Biochemist: The target is an HP domain-containing protein, with this sequence: MFPSWEHTEDVAEITEMDTEVSNQITLVEDVLAKLCKTIYPLADLLARPLPEGVHPLKLEIYLTDEDFEFALDMTRDEYNTLPAWKQVNLKKAKGLF

The starting nanobody, numbered sequentially along its chain, is: QVQLVESGGGSVQAGGSLRLSCAASGYTDSIEYMAWFRQAPGKGDERVAVILPAFGMTNYADSVKGRFTISQDNAKNTVYLQMNSLKPEDTALYYCASRSYYSYDYEWNNWGQGTQVTVSS

Here is the predicted structure of the unmutated complex.
């Protein structure tokens, strides 16, 4: 009653071996895409819970430059010239900290 | 698909006020942003005001800060542009736009037909 490599490989236990491999590849690709996602809509970063895998203290890195300027009322370059305490205060005021 | 219909345009003397409305219908749950744009004679398009309806967050072009206010009704399917202290240079075709949550490339993907605002001196 010991599992074969196919049984072990087929822990997902769907019908056809080709179907099982395809489903497994799709799941891995989905996980990798989420881990590599670098841009989120501003609405997602303001909502709770936060999207999976985001750094909760650096939400501004996930914004497009347009959404950054909308949310923080300055360009990313201007923001990067500010001292850290001002950066934190701006993010707190806008719900991004 | 989202449909946007503007109203409230017209003629007013300098210093006057107007309120524009933009009613959204269709797949309105897909809307992330609503905005007002304007096209003045001899000038490019200007994004005047933007609202993120789910959170009530707003932003304005420098040319209208302190004079214009974007707002929304409780249903969040209609946005308004309250225009106070109007100047002749505010004369333009004003049009509403929306951007969907899935508009990855900053594309404003729904547009209204526009409503004319004319400010005389």
């Amino acid at each position: 009653m010991f599992p074969s490599w196919e049984h072990t490989e087929d822990v997902a236990e769907i019908t056809e071996m080709d179907t099982e491999v395809s489903n497994q590849i799709t799941l891995v690709e989905d996980v990798l895409a989420k881990l590599c996602k670098t841009i989120y809509p501003l609405a997602d970063l303001l909502a709770r819970p936060l999207p999976e895998g985001v750094h909760p203290l650096k939400l501004e890195i996930y914004l497009t430059d347009e959404d950054f300027e909308f949310a923080l009322d300055m360009t990313r370059d201007e923001y990067n010239t500010l001292p850290a305490w001002k950066q934190v205060n701006l993010k707190k005021a806008k719900g991004l900290f | 698909q989202v449909q946007l219909v503007e109203s409230g345009g017209g003629s007013v003397q300098a210093g006057g006020s107007l309120r524009l409305s933009c009613a959204a219908s269709g797949y309105t749950d897909s809307i992330e942003y609503m905005a007002w744009f304007r096209q003045a004679p001899g000038k490019g398009d200007e994004r005047v005001a933007v609202i993120l309806p789910a959170f009530g967050m707003t932003n304005y072009a420098d040319s209208v800060k302190g004079r214009f206010t974007i707002s929304q009704d409780n249903a969040k399917n209609t946005v308004y542009l309250q225009m106070n202290s109007l100047k002749p240079e505010d004369t333009a075709l004003y049009y509403c736009a929306s951007r969907s949550y899935y508009s990855y490339d900053y594309e404003w993907n729904n547009w209204g037909q526009g409503t004319q605002v004319t400010v005389s001196s």

Structural biologist: All the structures and effects on binding here are computed predictions, not laboratory measurements.

Biochemist: What does Tyr104Asn do in the binder's CDR3?

Structural biologist: It ranks about the same as the starting design, which remains the running best. Neither the large aromatic tyrosine nor the small polar asparagine holds a lasting contact with the target, so the interface has little to gain or lose.

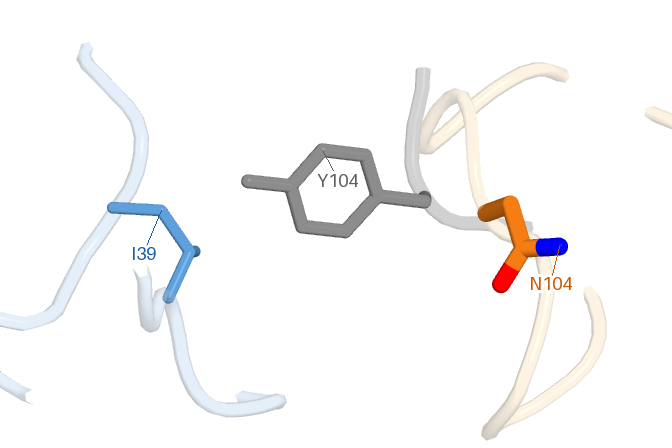
Tyr104Asn and the target's Ile39, with the old side chain in gray, the new one in orange and target residues in blue. In every panel, a dashed line is a polar contact in that particular model; the text goes by what most predictions agree on, which may be fewer bonds.

Biochemist: How does Leu52Trp, in CDR2, fare?

Structural biologist: This variant is expected to be a far weaker binder. Leu52 rests against the target's Leu42 and Phe70, a hydrophobic patch spanning two helices. With tryptophan, the model cannot place the binder reliably. The bulky double ring may not fit where leucine does.

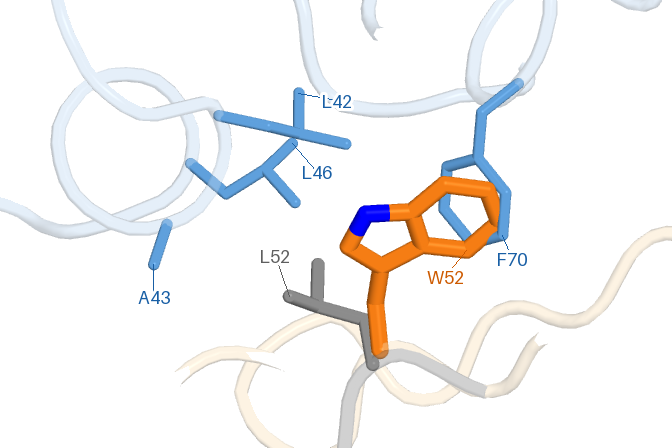
Leu52Trp, laid onto the earlier pose, with the target's Leu42, Ala43, Leu46 and Phe70.

Biochemist: And Leu52Gly at the same position?

Structural biologist: It also ranks far worse, and its placement is again uncertain. Glycine has no side chain to cover the target's Leu42 and Phe70, and it makes the backbone more flexible. Together, the two mutations suggest that this spot needs a hydrophobic group of roughly leucine's size.

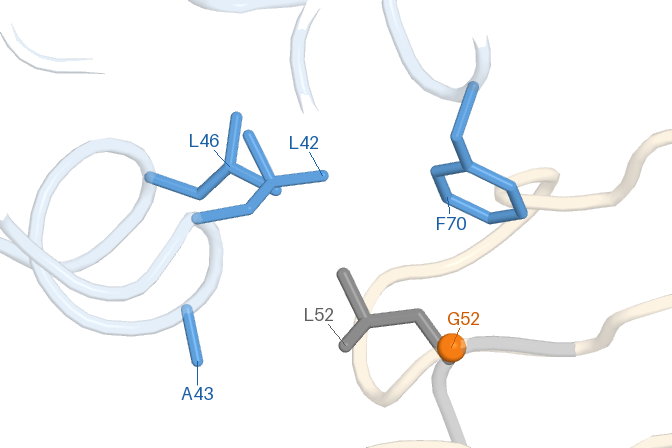
Leu52Gly, laid onto the earlier pose, with the target's Leu42, Ala43, Leu46 and Phe70.

Biochemist: What about Trp108His in CDR3?

Structural biologist: A far weaker binder is expected, with no dependable binding arrangement. Trp108 only grazes the target's Glu66, which hardly explains so large a drop. Its ring might support the shape of CDR3 in a way the smaller histidine cannot.

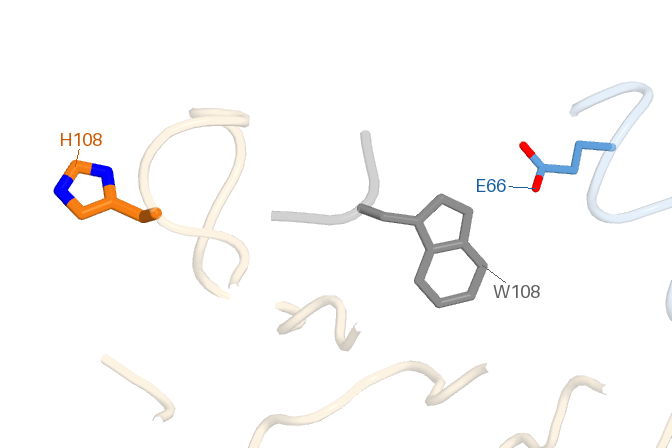
Trp108His, laid onto the earlier pose, with the target's Glu66.

Biochemist: Back in CDR2, what comes of Met57Tyr?

Structural biologist: The variant ranks far worse. Met57 lies against the target's Phe70 and Ala71, while the tyrosine version has no clear docking position. Methionine is slender and flexible, so it can probably follow this helical surface more closely than a rigid ring can.

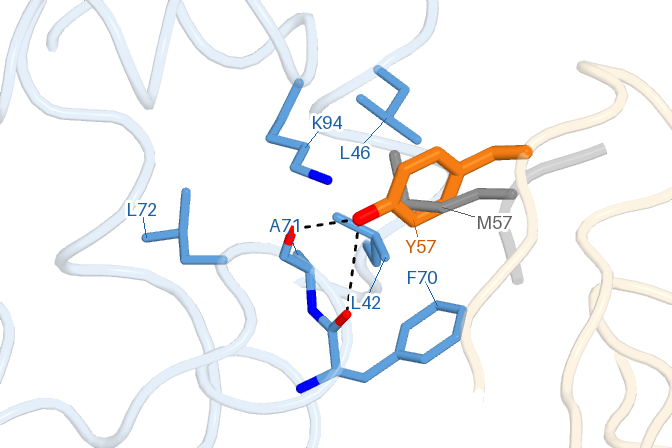
Met57Tyr with target residues including Leu46, Phe70, Ala71 and Lys94.

Biochemist: How does Asn59Ile, in the same loop, compare?

Structural biologist: It is expected to be a much weaker binder. Asn59 touches the target's Phe70 and hydrogen-bonds both to that residue's backbone and to Asp73. Isoleucine's side chain can form neither bond, which plausibly explains why the model no longer settles on a complex.

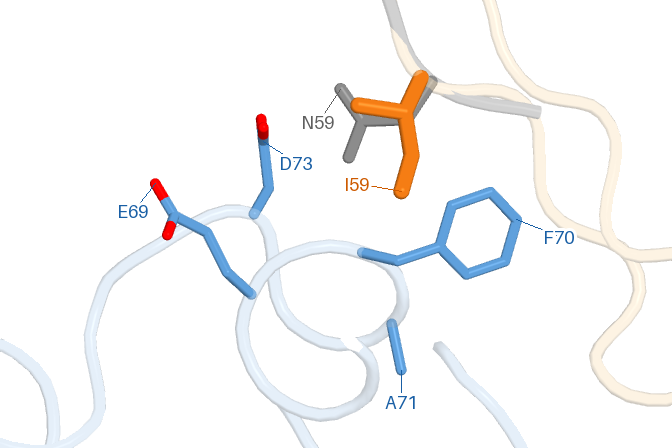
Asn59Ile, laid onto the earlier pose, with the target's Glu69, Phe70, Ala71 and Asp73.

Biochemist: What happens with Glu32Phe in CDR1?

Structural biologist: That ranks far worse, and the binder's position becomes unreliable. Glu32 sits against the target's Pro41 and hydrogen-bonds to the backbone of Leu42 and Ala43, at the start of a helix. Exposed backbone NH groups at such sites suit a carboxylate. Phenylalanine removes a possible repulsion from the target's nearby Asp67, but apparently gives up something more valuable.

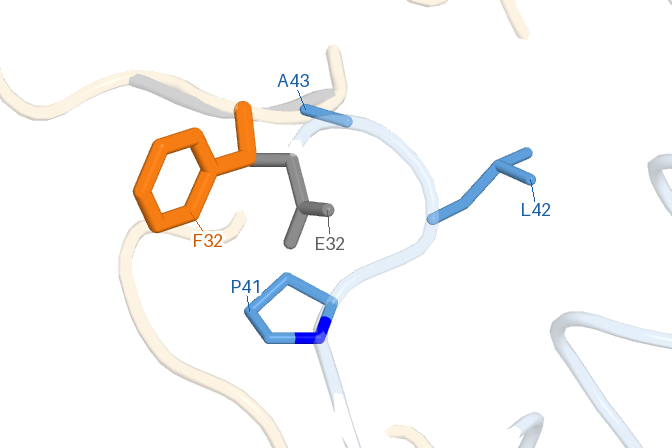
Glu32Phe, laid onto the earlier pose, with the target's Pro41, Leu42 and Ala43.

Biochemist: What is the prediction for Met57Ile?

Structural biologist: It ranks worse, though the drop is smaller than with tyrosine. No trustworthy arrangement emerges to show isoleucine taking over methionine's contacts with the target's Phe70 and Ala71. Isoleucine is hydrophobic too, but shorter and branched near the backbone, so reach and flexibility seem to matter here.

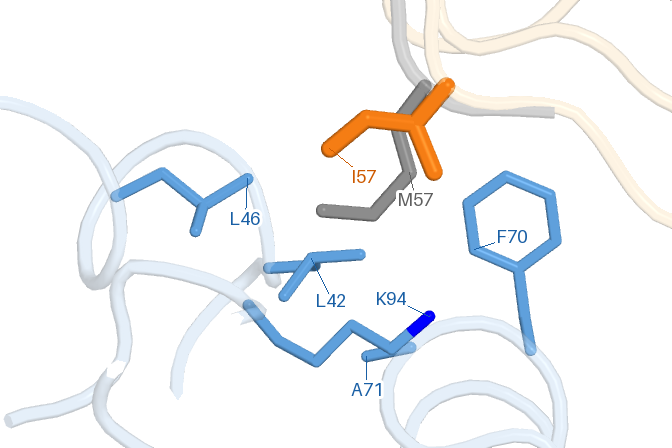
Met57Ile with the target's Leu42, Leu46, Phe70, Ala71 and Lys94.

Biochemist: How about Glu32Val + Tyr106Lys, in CDR1 and CDR3?

Structural biologist: The pair is expected to give a weaker binder, and the modelled complex is uncertain. Valine's side chain cannot reproduce Glu32's hydrogen bonds to the target backbone, and lysine replaces the ring that leans on the target's Thr64. Either could be costly, and this variant cannot separate them.

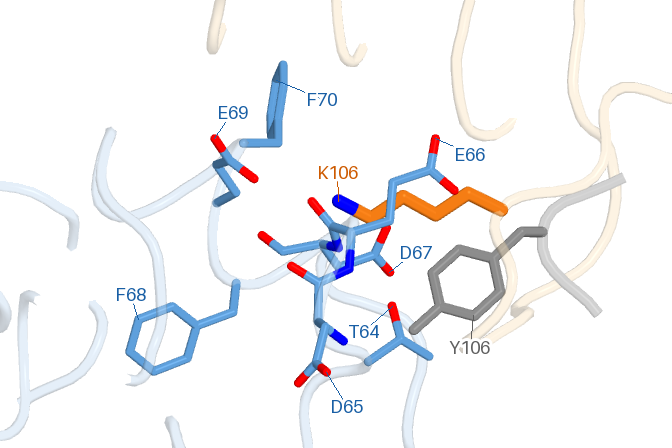
Tyr106Lys, laid onto the earlier pose, with target residues Thr64 through Phe70.

Biochemist: What does Thr58Phe do in CDR2?

Structural biologist: The ranking is essentially unchanged, so the starting design stays the running best. Threonine and phenylalanine both merely brush the target's Phe70, suggesting that the added ring finds little to cover. Elsewhere, the binder's Tyr106 gains contact with the target's Pro41, without evident benefit.

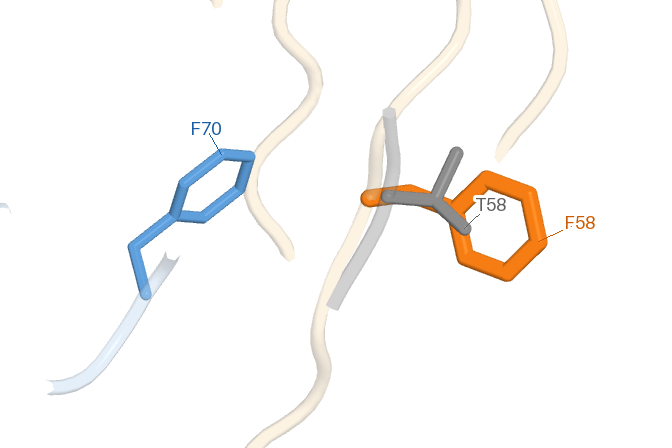
Thr58Phe with the target's Phe70.

Biochemist: And Tyr106Trp in CDR3?

Structural biologist: This is expected to be a far stronger binder, and it becomes the running best. Tyrosine contacts only the target's Thr64. Tryptophan keeps that contact and also spreads across Ile39, Tyr40 and Pro41. Its broader ring system bridges two target loops, probably burying more nonpolar surface.

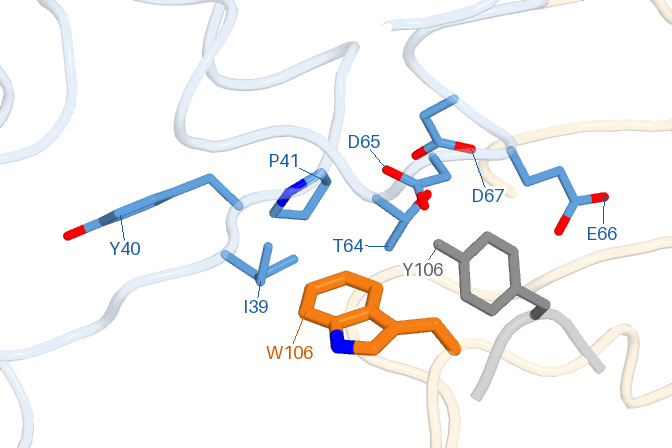
Tyr106Trp with target residues including Ile39, Tyr40, Pro41 and Thr64.

Biochemist: With Trp106 in place, what about Tyr33Phe + Thr58Arg, in CDR1 and CDR2?

Structural biologist: It ranks far worse than the running best, and the model is unsure where the binder sits. Tyr33 nestles against the target's Leu42, Asp67 and Phe70 and hydrogen-bonds to Asp67. Phenylalanine lacks the hydroxyl for that bond, making it a plausible cause. However, arginine adds length and charge where Thr58 only skims Phe70, and its contribution cannot be excluded.

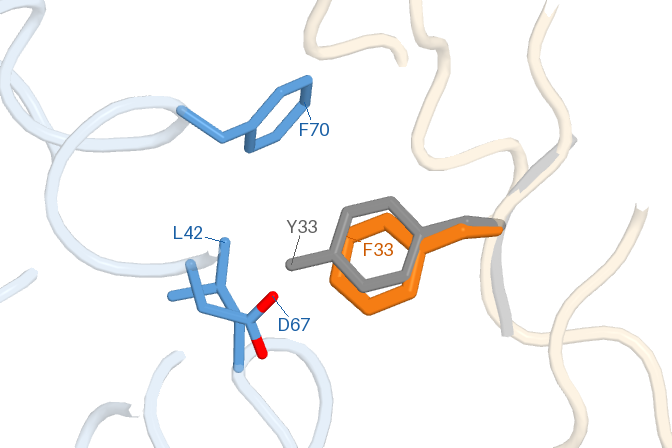
Tyr33Phe, laid onto the earlier pose, with the target's Leu42, Asp67 and Phe70.

Biochemist: What follows from Val50Ala in CDR2?

Structural biologist: The variant ranks better and is carried forward as the running best. Alanine still touches the target's Phe70, as valine does. Relative to the previous running best, the binder's Met57 gains contacts with the target's Ala71 and Lys94, while the binder's framework Arg47 loses some contact with the target's Glu66. The smaller side chain may let CDR2 settle more comfortably around Phe70.

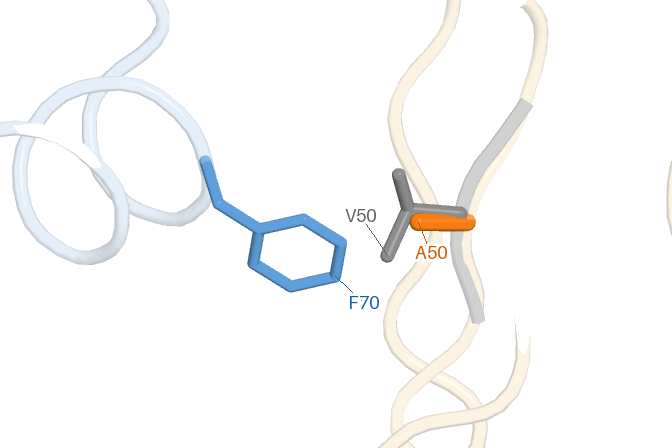
Val50Ala with the target's Phe70.

Biochemist: On that background, how does Glu32Tyr fare?

Structural biologist: Expect a far weaker binder. Tyrosine retains the contacts with the target's Pro41 and Ala43, and even the hydrogen bonds to the backbone of Leu42 and Ala43, while removing the charge near Asp67. The losses are elsewhere: the binder's Arg99 gives up its salt bridge to Asp67, Tyr33 leaves Leu42, and Tyr101 leaves Ala43. Hydrogen bonding alone therefore seems insufficient at position 32. Glutamate's shape and charge may also help its neighbors sit properly.

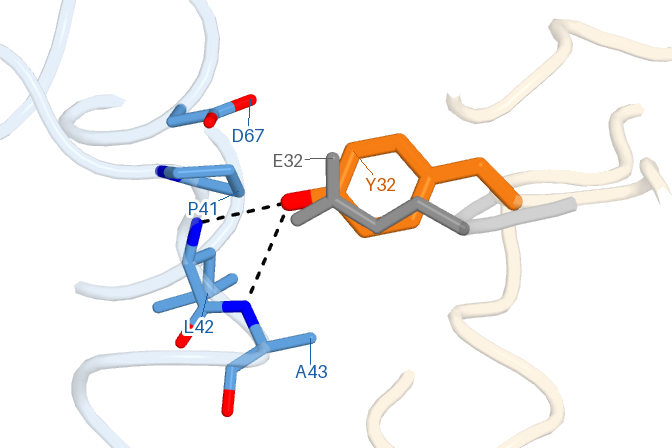
Glu32Tyr with the target's Pro41, Leu42, Ala43 and Asp67.

Biochemist: What about Asp105Gly in CDR3?

Structural biologist: It ranks far worse. Asp105 has no persistent target contact, and glycine only grazes the target's Thr64. The binder's Trp106 gains contact with the target's Glu66, but the binder's Glu32 and Tyr101 both come away from Pro41, and Glu32 loses its hydrogen bond to the Leu42 backbone. Aspartate may hold CDR3 in a shape that flexible glycine cannot maintain.

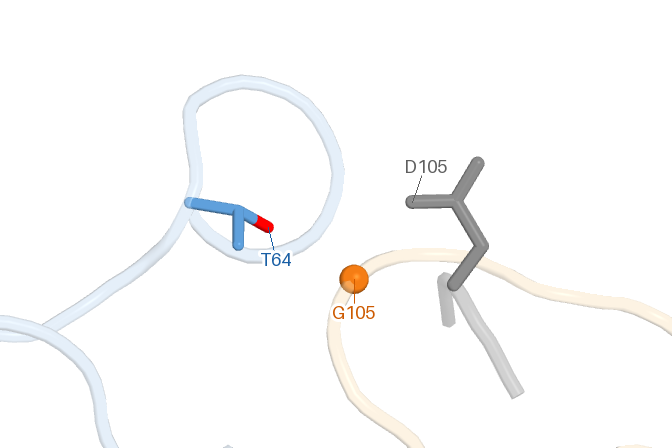
Asp105Gly, with the old binder laid onto the new pose, and the target's Thr64.

Biochemist: And Tyr104Pro + Glu107Lys, both in CDR3?

Structural biologist: Together they are expected to make a stronger binder, which becomes the running best. Neither position makes a sustained target contact before or after, so direct contacts do not explain the gain. Proline might stiffen the loop, and exchanging a negative charge for a positive one might suit this acidic target. Neither mutation appears alone, so the credit stays with the pair.

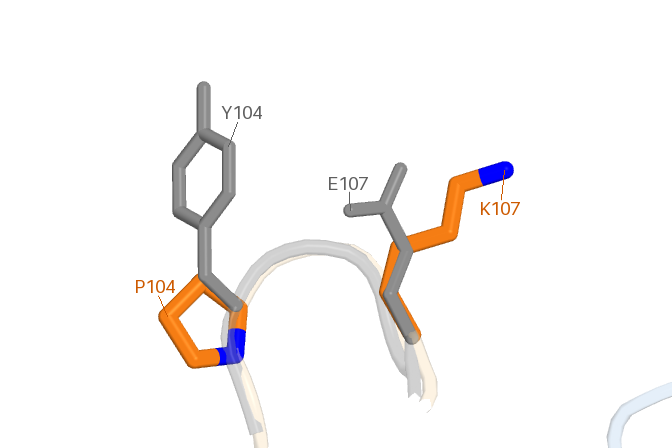
Tyr104Pro + Glu107Lys, with no target residue close enough to be drawn.

Biochemist: Which design is best overall?

Structural biologist: The one carrying Val50Ala + Tyr104Pro + Tyr106Trp + Glu107Lys. It ranks far better than the starting design, and its interface is predicted with confidence. Its sequence is: QVQLVESGGGSVQAGGSLRLSCAASGYTDSIEYMAWFRQAPGKGDERVAAILPAFGMTNYADSVKGRFTISQDNAKNTVYLQMNSLKPEDTALYYCASRSYYSPDWKWNNWGQGTQVTVSS

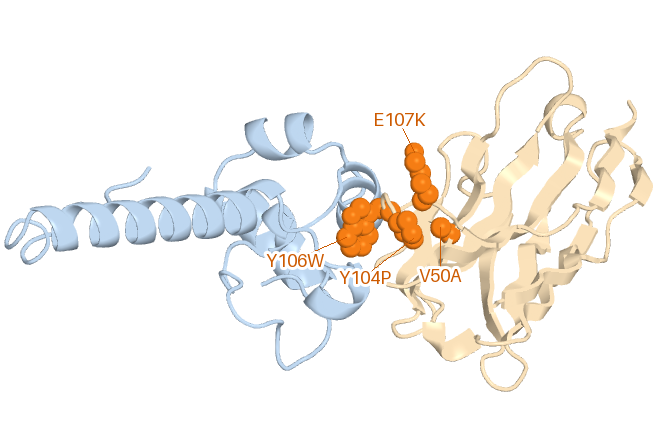
The whole final complex, with the target in pale blue, the binder in pale orange and side chains that differ from the start as orange spheres.

Biochemist: So what does this target want from a binder?

Structural biologist: The predictions favor closely fitted hydrophobic cover over the target's Leu42, Ala43, Leu46 and Phe70. The binder supplies it with a small Ala50, a medium-sized Leu52, a flexible Met57 and the rings of Tyr33 and Phe55. They also favor a broad aromatic side chain at binder position 106, where tryptophan spans the target's Ile39, Tyr40, Pro41 and Thr64.

Around those patches, the favored design provides specific polar partners. Its Glu32 meets the target backbone at Leu42 and Ala43, and its Asn59 bonds to the Phe70 backbone and Asp73. The target's acidic residues receive both salt bridges and hydrogen bonds: Glu66 from the binder's Arg47 and Trp108, and Asp67 from its Arg99 and Tyr33. The binder's Lys65 also pairs with the target's Asp73, and its Tyr102 bonds to the target's Asp44. Several of these partners are never varied, so their individual importance is unknown.

The predictions argue against aromatic replacements for the binder's Glu32, Leu52 or Met57, against glycine at 52, and against isoleucine at 57 or 59. They also favor keeping Asp105 and Trp108 while including Pro104 with Lys107, so even CDR3 residues that have little contact with the target need choosing with care.